# Interface edits in an antibody Fv against a YdhG-like protein

The target was a YdhG-like domain-containing protein from *Pseudoalteromonas*.

Target sequence: MSLKTQANQITLVECLHNVETKREDEAKTLLALFTKVTNEQAVVWGKDIIGFGHYTYKHNSGSSEKWPLTGFSPRKTKLCIYIMPGFEDETIKTLLNQLGKHSLGKSCLYITNLAKVDLTILAQIITRSLNIMQQRYPQL

Starting design: VH: QVQLVQSGAEVKKPGASVKVSCKAFGYTLTDFPIHWVRQAPGQGLEWVGWINTDDGETNYAQKFQGRVTMTRDTSISTAYMELSRLRSDDTAVYYCARRGKFRKSGVIWGQGTMVTVSS VL: DIQMTQSPSSVSASVGDRVTIACRASESISDYLNWYQQRPGKAPQLLIYAAGNLVSGVPSRFSGSGSGTDFTLTINSLQPEDFATYYCQQRLNGTVTFGGGTKLEIK

Predicted starting complex, target first:
Amino acid sequence: MSLKTQANQITLVECLHNVETKREDEAKTLLALFTKVTNEQAVVWGKDIIGFGHYTYKHNSGSSEKWPLTGFSPRKTKLCIYIMPGFEDETIKTLLNQLGKHSLGKSCLYITNLAKVDLTILAQIITRSLNIMQQRYPQL
Amino acid sequence: QVQLVQSGAEVKKPGASVKVSCKAFGYTLTDFPIHWVRQAPGQGLEWVGWINTDDGETNYAQKFQGRVTMTRDTSISTAYMELSRLRSDDTAVYYCARRGKFRKSGVIWGQGTMVTVSS
Amino acid sequence: DIQMTQSPSSVSASVGDRVTIACRASESISDYLNWYQQRPGKAPQLLIYAAGNLVSGVPSRFSGSGSGTDFTLTINSLQPEDFATYYCQQRLNGTVTFGGGTKLEIK
Repeated sequence: MSLKTQANQITLVECLHNVETKREDEAKTLLALFTKVTNEQAVVWGKDIIGFGHYTYKHNSGSSEKWPLTGFSPRKTKLCIYIMPGFEDETIKTLLNQLGKHSLGKSCLYITNLAKVDLTILAQIITRSLNIMQQRYPQL
Repeated sequence: QVQLVQSGAEVKKPGASVKVSCKAFGYTLTDFPIHWVRQAPGQGLEWVGWINTDDGETNYAQKFQGRVTMTRDTSISTAYMELSRLRSDDTAVYYCARRGKFRKSGVIWGQGTMVTVSS
Repeated sequence: DIQMTQSPSSVSASVGDRVTIACRASESISDYLNWYQQRPGKAPQLLIYAAGNLVSGVPSRFSGSGSGTDFTLTINSLQPEDFATYYCQQRLNGTVTFGGGTKLEIK
């Protein structure tokens, strides 16, 4: 049965065993980076989203769903970095210009080679994304 | 090093307004929302609302809708809470608060501002 | 409009006792529940976030449990400095509600 993406469907160890060899070192680097920036434990959502933190949003119908605040997926051809606010924020746009080689989707920052990006700039992008989310979903 | 410093105690008559300030030190005000919480003498904690210090959006507890206005001035790193049409039961200590950078770091509180509403 | 109900409103106990404080939400709040300690004359201090996680520096004699609507704070081996009022607080969907508080008096 196809279900919506949920946390803890598999363990981090299981998720990492499915990562292709050429992505393994990059996945470990990102795991350390996200853990440092977020101070959250990694939690796998679905099969391949390594998420950090979570928030709840309500649909117009009144139902609530949880989603990771940020995270990454080490896919076959690229790393997907989840930036939930998207890329319209001017600070994020400025940082993206300094990041190095990347491309963008809706809420995903795609990196095909982590060695071609500045990890300090990537950490700042993740930090700015978290600050925006904390303002949109304030938690005291 | 991170601090929230509030304006001094206020004594007001019923029907007046009060504006409490909360100045942020040691961080960029627009990085974290500011919450306002009050406590009447001998009573529990009561959330008043929050302000998104980046864009100025606010969310107020239903009890205070129509009487409270929260603002900020990013040029002086200061958030404000104004409460109008004061009543004696608005007598309370008013706190501003900000969450820590990480959840395990707790919450940073201002020192509190006593507002006394008396004839 | 989530209501938070704390019980008891006060409790009297001796140093070394185990104390449990309950908090109930009017609807499910998952684990979005915090516990605060407020000593007389001081601002509140966060003790526990996300129902069961201790803030840095909080002694291990404090613990929290629960999910959904029913939550507890437990203080194991009560110490004199634990004399305070304790509040639960929900933070679901961008609103905040505090419980009515539980005053802990040490004999």

All structures and binding changes described here were predicted by computation, and none was observed experimentally.

## 1. VH Asn52Ser and VL Asn93Tyr

The first candidate combined VH Asn52Ser in CDR-H2 with VL Asn93Tyr in CDR-L3 (each chain numbered sequentially). The asparagines had rested against target Gln135 and Lys58, respectively. The pair was predicted to be strongly deleterious, so the starting design remained the working design. No reliable binding arrangement emerged, and neither edit could be blamed individually.

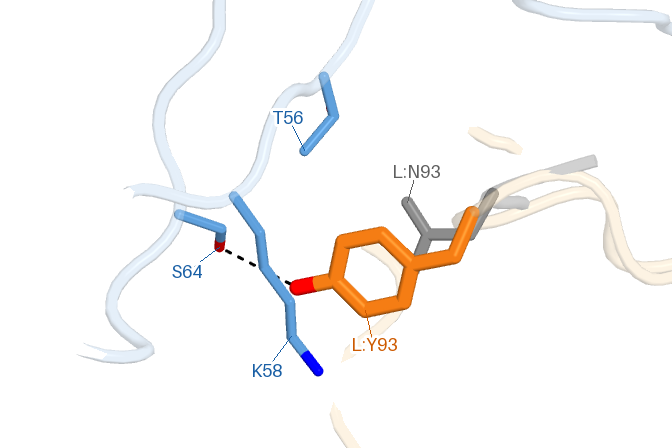
VL Asn93Tyr near target Thr56, Lys58 and Ser64, with the old side chain gray, the new one orange and target residues blue. In every panel, a dashed line is a polar contact in that particular model; the discussion ignores those that don't recur across predictions.

## 2. VH Asn52Thr and VH Phe102Leu

VH Asn52Thr altered the same neighbor of target Gln135, while VH Phe102Leu replaced a CDR-H3 ring lying against target Thr38 and Asn39. Predicted affinity was much lower, and both edits were dropped. The modelled complex was too uncertain to suggest a cause.

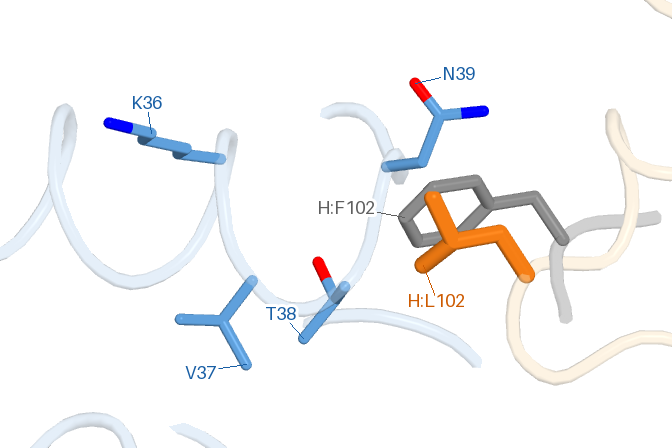
VH Phe102Leu beside target Lys36, Val37, Thr38 and Asn39.

## 3. VH Phe102Gly

VH Phe102Gly removed the side chain facing target Thr38 and Asn39 altogether. The predicted effect was strongly positive, and this candidate became the working design.

Glycine only grazed the target, but VH Lys101 gained a backbone hydrogen bond to target Asn39, VH Asp31 hydrogen-bonded to target Asn131, and VH Arg99 met target Leu140. Hydrogen bonds from VL to target His54 and Lys66 were lost. Less bulk, or glycine's greater backbone freedom, probably let CDR-H3 settle more favorably.

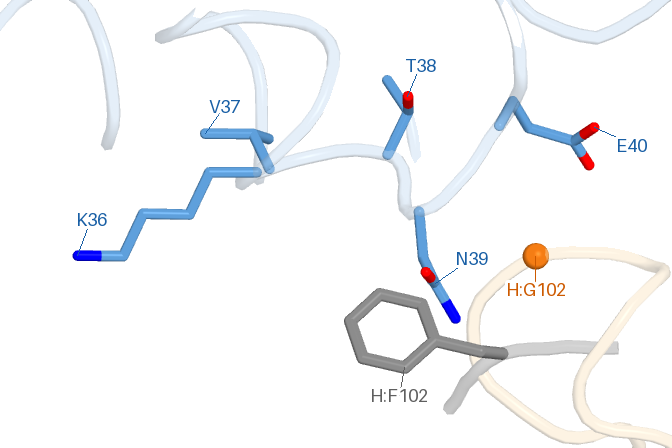
VH Phe102Gly beside the target segment from Lys36 to Glu40.

## 4. VH Arg103Ser and VH Val107Tyr

VH Arg103Ser removed an arginine that formed a salt bridge with target Glu40 and a hydrogen bond to target His54. VH Val107Tyr enlarged a residue touching target Leu140. Together they were predicted to be very harmful and were not kept. The Fv could not be placed with confidence. Lost charge pairing and crowding were both plausible causes.

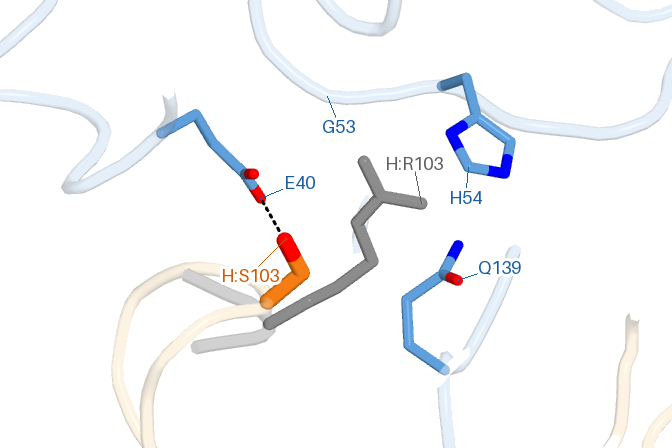
VH Arg103Ser with target Glu40, Gly53, His54 and Gln139.

## 5. VH His35Ile

VH His35Ile replaced a CDR-H1 histidine in contact with target Leu140. Predicted affinity was far lower, leaving the working design unchanged. Isoleucine made no consistent target contact, and the Fv adopted a different pose. A branched aliphatic side chain apparently could not substitute for the flat, polar ring.

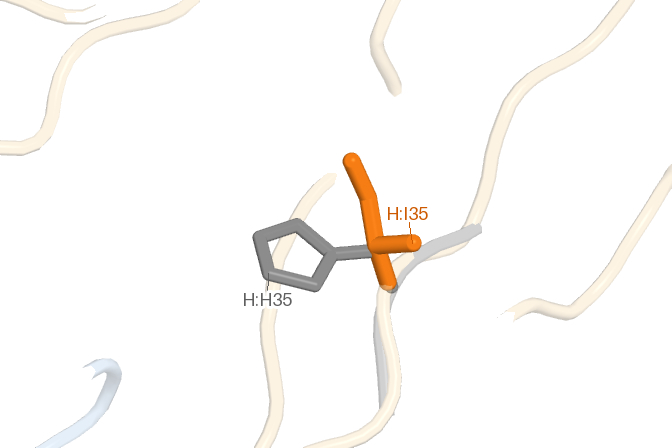
VH His35Ile, with the previous binder overlaid on the new pose and no target residue near enough to draw.

## 6. VL Ser30Asp and VL Tyr32Glu

VL Ser30Asp and VL Tyr32Glu added negative charge to CDR-L1. The serine had brushed target Lys66, while the tyrosine lay against that lysine and hydrogen-bonded to target Thr56. The pair was predicted to be beneficial, and both edits were carried forward.

Both carboxylates formed salt bridges with target Lys66, and VL Glu32 hydrogen-bonded to target His54. Elsewhere, hydrogen bonds to target Gln135 and Gln139 appeared, while some packing around target Leu140 disappeared. Charge complementarity was the likely benefit, although this candidate did not separate the edits.

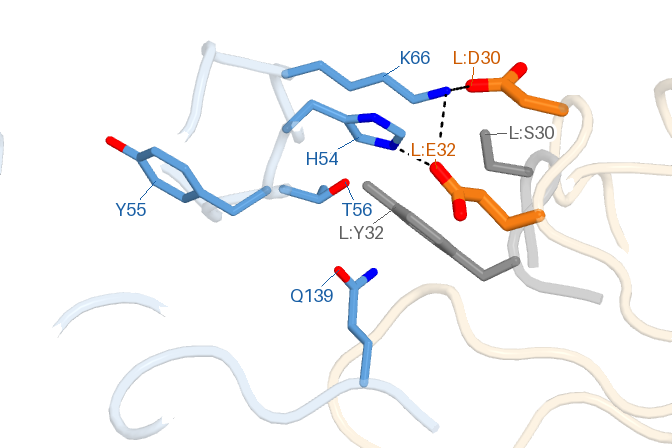
VL Ser30Asp and VL Tyr32Glu near target His54, Thr56 and Lys66.

## 7. VH Thr53Leu

VH Thr53Leu replaced a CDR-H2 threonine that hydrogen-bonded to target Gln135 through both backbone and side chain. The predicted effect was strongly negative, and the edit was discarded. Leucine found no stable partner, and the neighboring salt bridge between VH Asp54 and target Arg128 was lost. The site seemed to need a compact side chain able to bond with the glutamine amide.

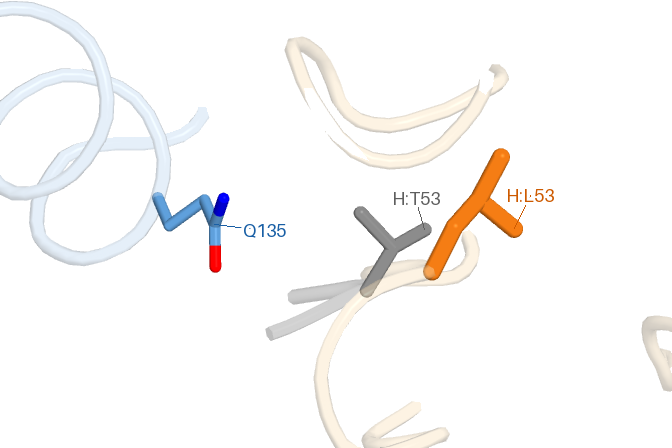
VH Thr53Leu beside target Gln135.

## 8. VL Asp30Ser

VL Asp30Ser restored serine where aspartate had paired with target Lys66. The reversion was predicted to be neutral, and the working design retained aspartate. Serine made only marginal contact with the lysine. This salt bridge therefore appeared dispensable, pointing to VL Tyr32Glu as the main contributor in candidate 6.

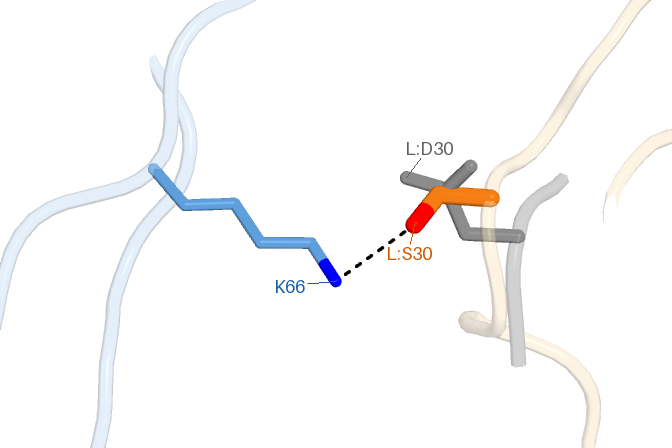
VL Asp30Ser beside target Lys66.

## 9. VL Leu92Asp

VL Leu92Asp introduced a charge at a CDR-L3 position in weak contact with target Thr56. Predicted affinity was essentially unchanged, and leucine stayed. Aspartate scarcely reached target Pro138, and VL Arg91 lost its hydrogen bond to the backbone of target Leu140. Neither leucine nor aspartate seemed engaged enough to matter.

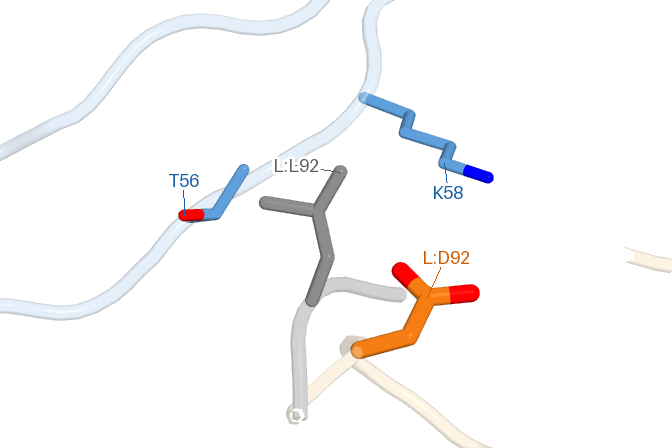
VL Leu92Asp with target Thr56 and Lys58.

## 10. VL Arg91Asn

VL Arg91Asn shortened a CDR-L3 residue that contacted target Gln139 and hydrogen-bonded to the backbone of target Leu140. Predicted affinity was higher, and the edit entered the working design.

Asparagine hydrogen-bonded to the target backbone at both Pro138 and Leu140. VH His35 and VH Arg99 also gained contacts with target Gln139, although some contacts with target Gln135 were lost. The small, neutral amide probably let the end of the target chain fit more closely between VH and VL.

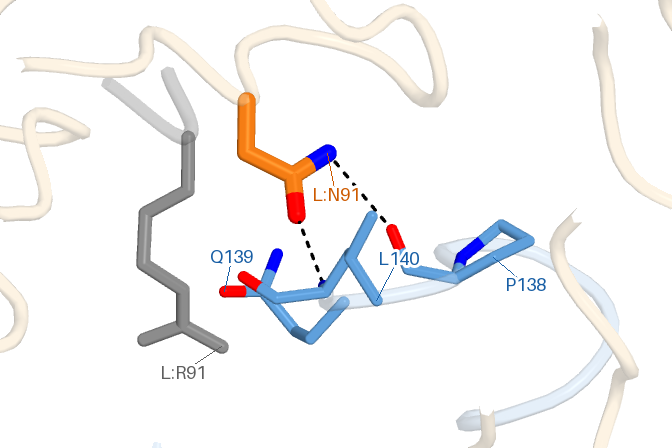
VL Arg91Asn with target Pro138, Gln139 and Leu140.

## 11. VL Glu27Asp and VL Gly94Leu

VL Glu27Asp shortened an acid paired with target Lys58, and VL Gly94Leu added bulk where glycine had skimmed target Pro138. The combination was predicted to be harmless but offered no advantage, and it was not adopted. Aspartate preserved the salt bridge, and leucine lay against target Tyr137. Any benefit may have been offset by VH Arg99 losing contact with target Gln139.

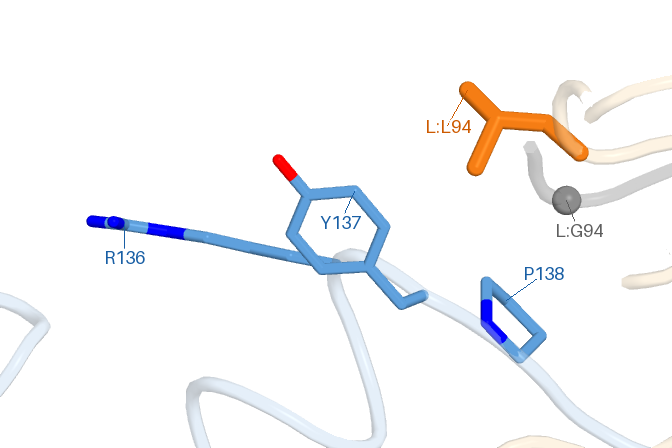
VL Gly94Leu near target Arg136, Tyr137 and Pro138.

## 12. VH Phe32Asn and VH Pro33Asn

VH Phe32Asn and VH Pro33Asn changed adjacent CDR-H1 residues. The phenylalanine had lightly touched target Gln134 and Gln135, whereas the proline nestled against both and against target Pro138. The pair was predicted to be highly deleterious and was set aside.

VH Asn32 remained peripheral. VH Asn33 hydrogen-bonded to target Gln135, but VH Thr53 lost its own bonds to that glutamine. The new polar contacts may have displaced better ones, though either edit could have reshaped the loop.

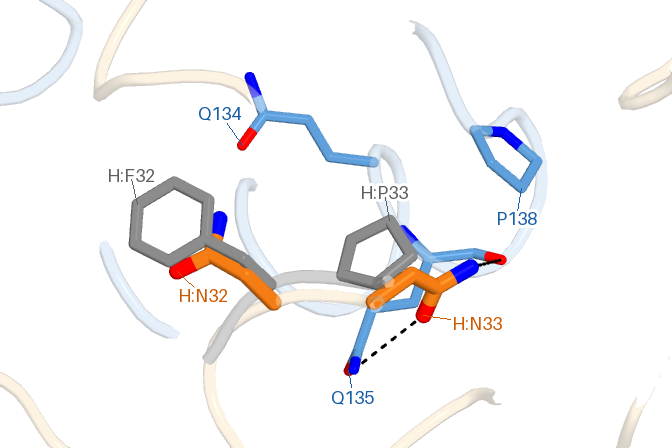
VH Phe32Asn and VH Pro33Asn with target Gln134, Gln135 and Pro138.

## 13. VH Asp54Glu

VH Asp54Glu lengthened the CDR-H2 acid that paired with target Arg128. The predicted effect was negligible, so aspartate was retained. Glutamate kept the salt bridge while approaching the similarly charged target Asp89. Either length apparently sufficed to reach the arginine.

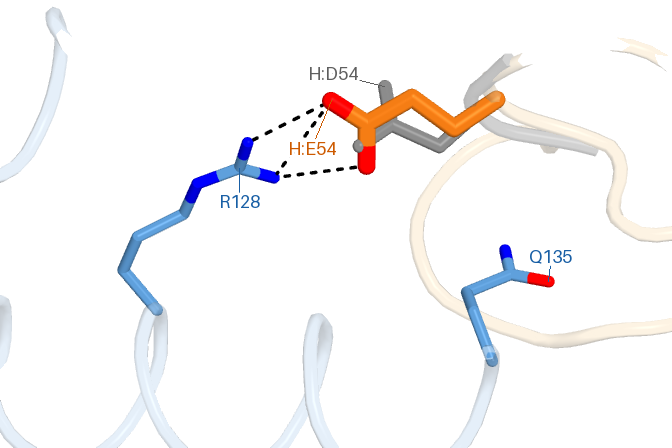
VH Asp54Glu near target Arg128 and Gln135.

## 14. VH Pro33Tyr

VH Pro33Tyr put a large aromatic group where proline met target Gln134, Gln135 and Pro138. This single edit was predicted to be severely harmful and was rejected. No dependable complex was obtained. Together with candidate 12, the result suggested that proline's compact shape or backbone constraint mattered here.

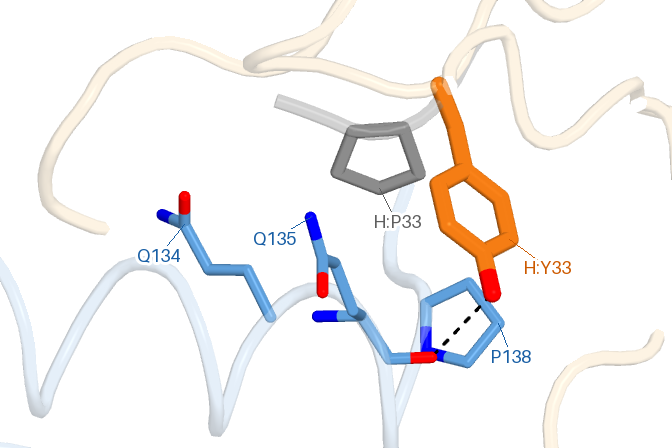
VH Pro33Tyr with target Gln134, Gln135 and Pro138.

## 15. VL Ser28Tyr

VL Ser28Tyr enlarged a CDR-L1 residue that only just reached target Lys58. Predicted affinity stayed about the same, and serine was kept. Tyrosine made only glancing contact with target Ser64, consistent with a tolerant position at the interface rim.

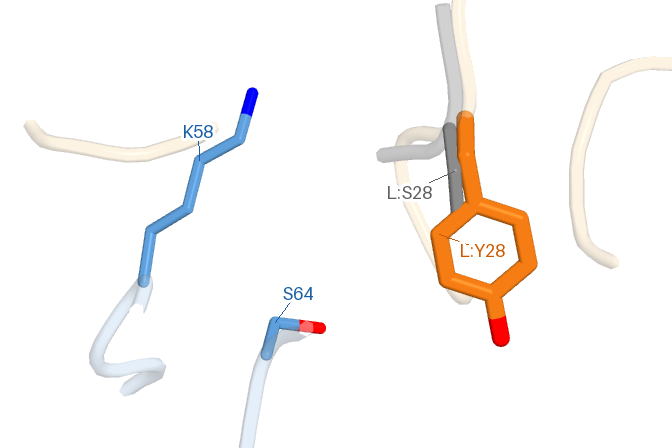
VL Ser28Tyr near target Lys58 and Ser64.

## 16. VH His35Tyr

VH His35Tyr replaced a histidine that by now touched target Pro138, Gln139 and Leu140 and hydrogen-bonded to the glutamine's backbone. The edit was predicted to be neutral and was not carried forward. Tyrosine packed against target Pro138 and Leu140 and bonded to the target backbone at Gln139 and Leu140, while VL Tyr36 lost its bond to the latter. Unlike isoleucine, another polar aromatic residue seemed able to fill histidine's role.

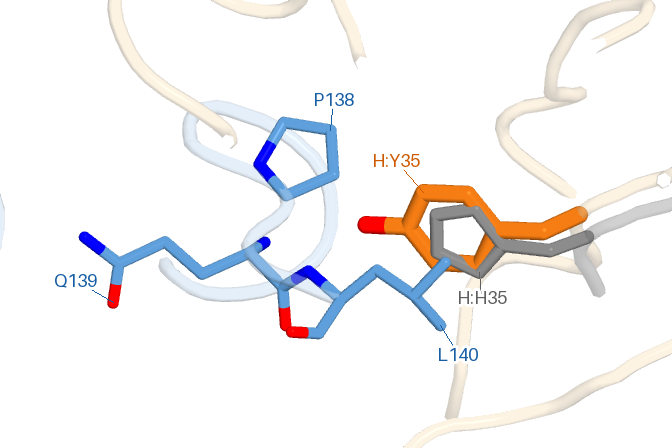
VH His35Tyr with target Pro138, Gln139 and Leu140.

## The resulting design and the target's preferences

Candidate 10 was the best design overall. It carried VH Phe102Gly, VL Ser30Asp, VL Tyr32Glu and VL Arg91Asn, with a confidently modelled interface and much higher predicted affinity than the start.

Final design: VH: QVQLVQSGAEVKKPGASVKVSCKAFGYTLTDFPIHWVRQAPGQGLEWVGWINTDDGETNYAQKFQGRVTMTRDTSISTAYMELSRLRSDDTAVYYCARRGKGRKSGVIWGQGTMVTVSS VL: DIQMTQSPSSVSASVGDRVTIACRASESIDDELNWYQQRPGKAPQLLIYAAGNLVSGVPSRFSGSGSGTDFTLTINSLQPEDFATYYCQQNLNGTVTFGGGTKLEIK

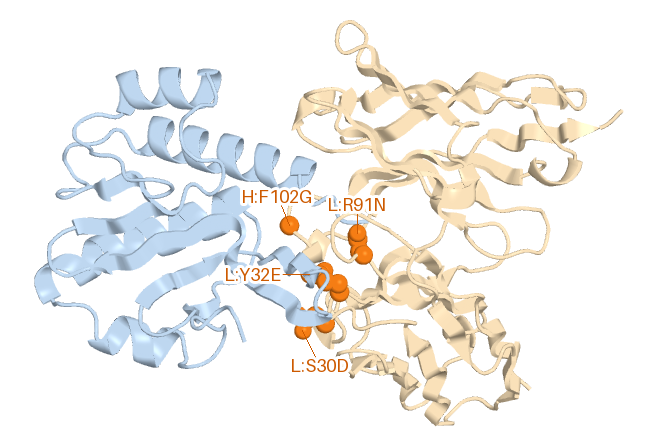
The final complex, with the target pale blue, the binder pale orange and side chains differing from the start as orange spheres.

The predictions favored a binder that enclosed the target's terminal Pro138, Gln139 and Leu140. A polar aromatic at VH 35 and a small amide at VL 91 bonded to this backbone, supported by VL Asn34, VL Tyr36 and VL Gln89. VH Trp50, VH Val107 and VL Val96 supplied apolar packing.

Along the preceding target helix, they favored VH Pro33 and VH Thr53 against target Gln135, with an acid of either length at VH 54 facing target Arg128. In CDR-H3, glycine was preferred at VH 102, leaving its neighbors to engage target Asn39 and Glu40. Glutamate suited VL 32, near target His54, Thr56 and Lys66, while VL 28, VL 30 and VL 92 tolerated the alternatives tried.

The predictions argued against bulk at VH 33 and aliphatic replacements at VH 35 or VH 53. Edits at VH 32, VH 52, VH 103, VH 107 and VL 93 also warranted caution, although they fared poorly only in pairs and were never tested alone.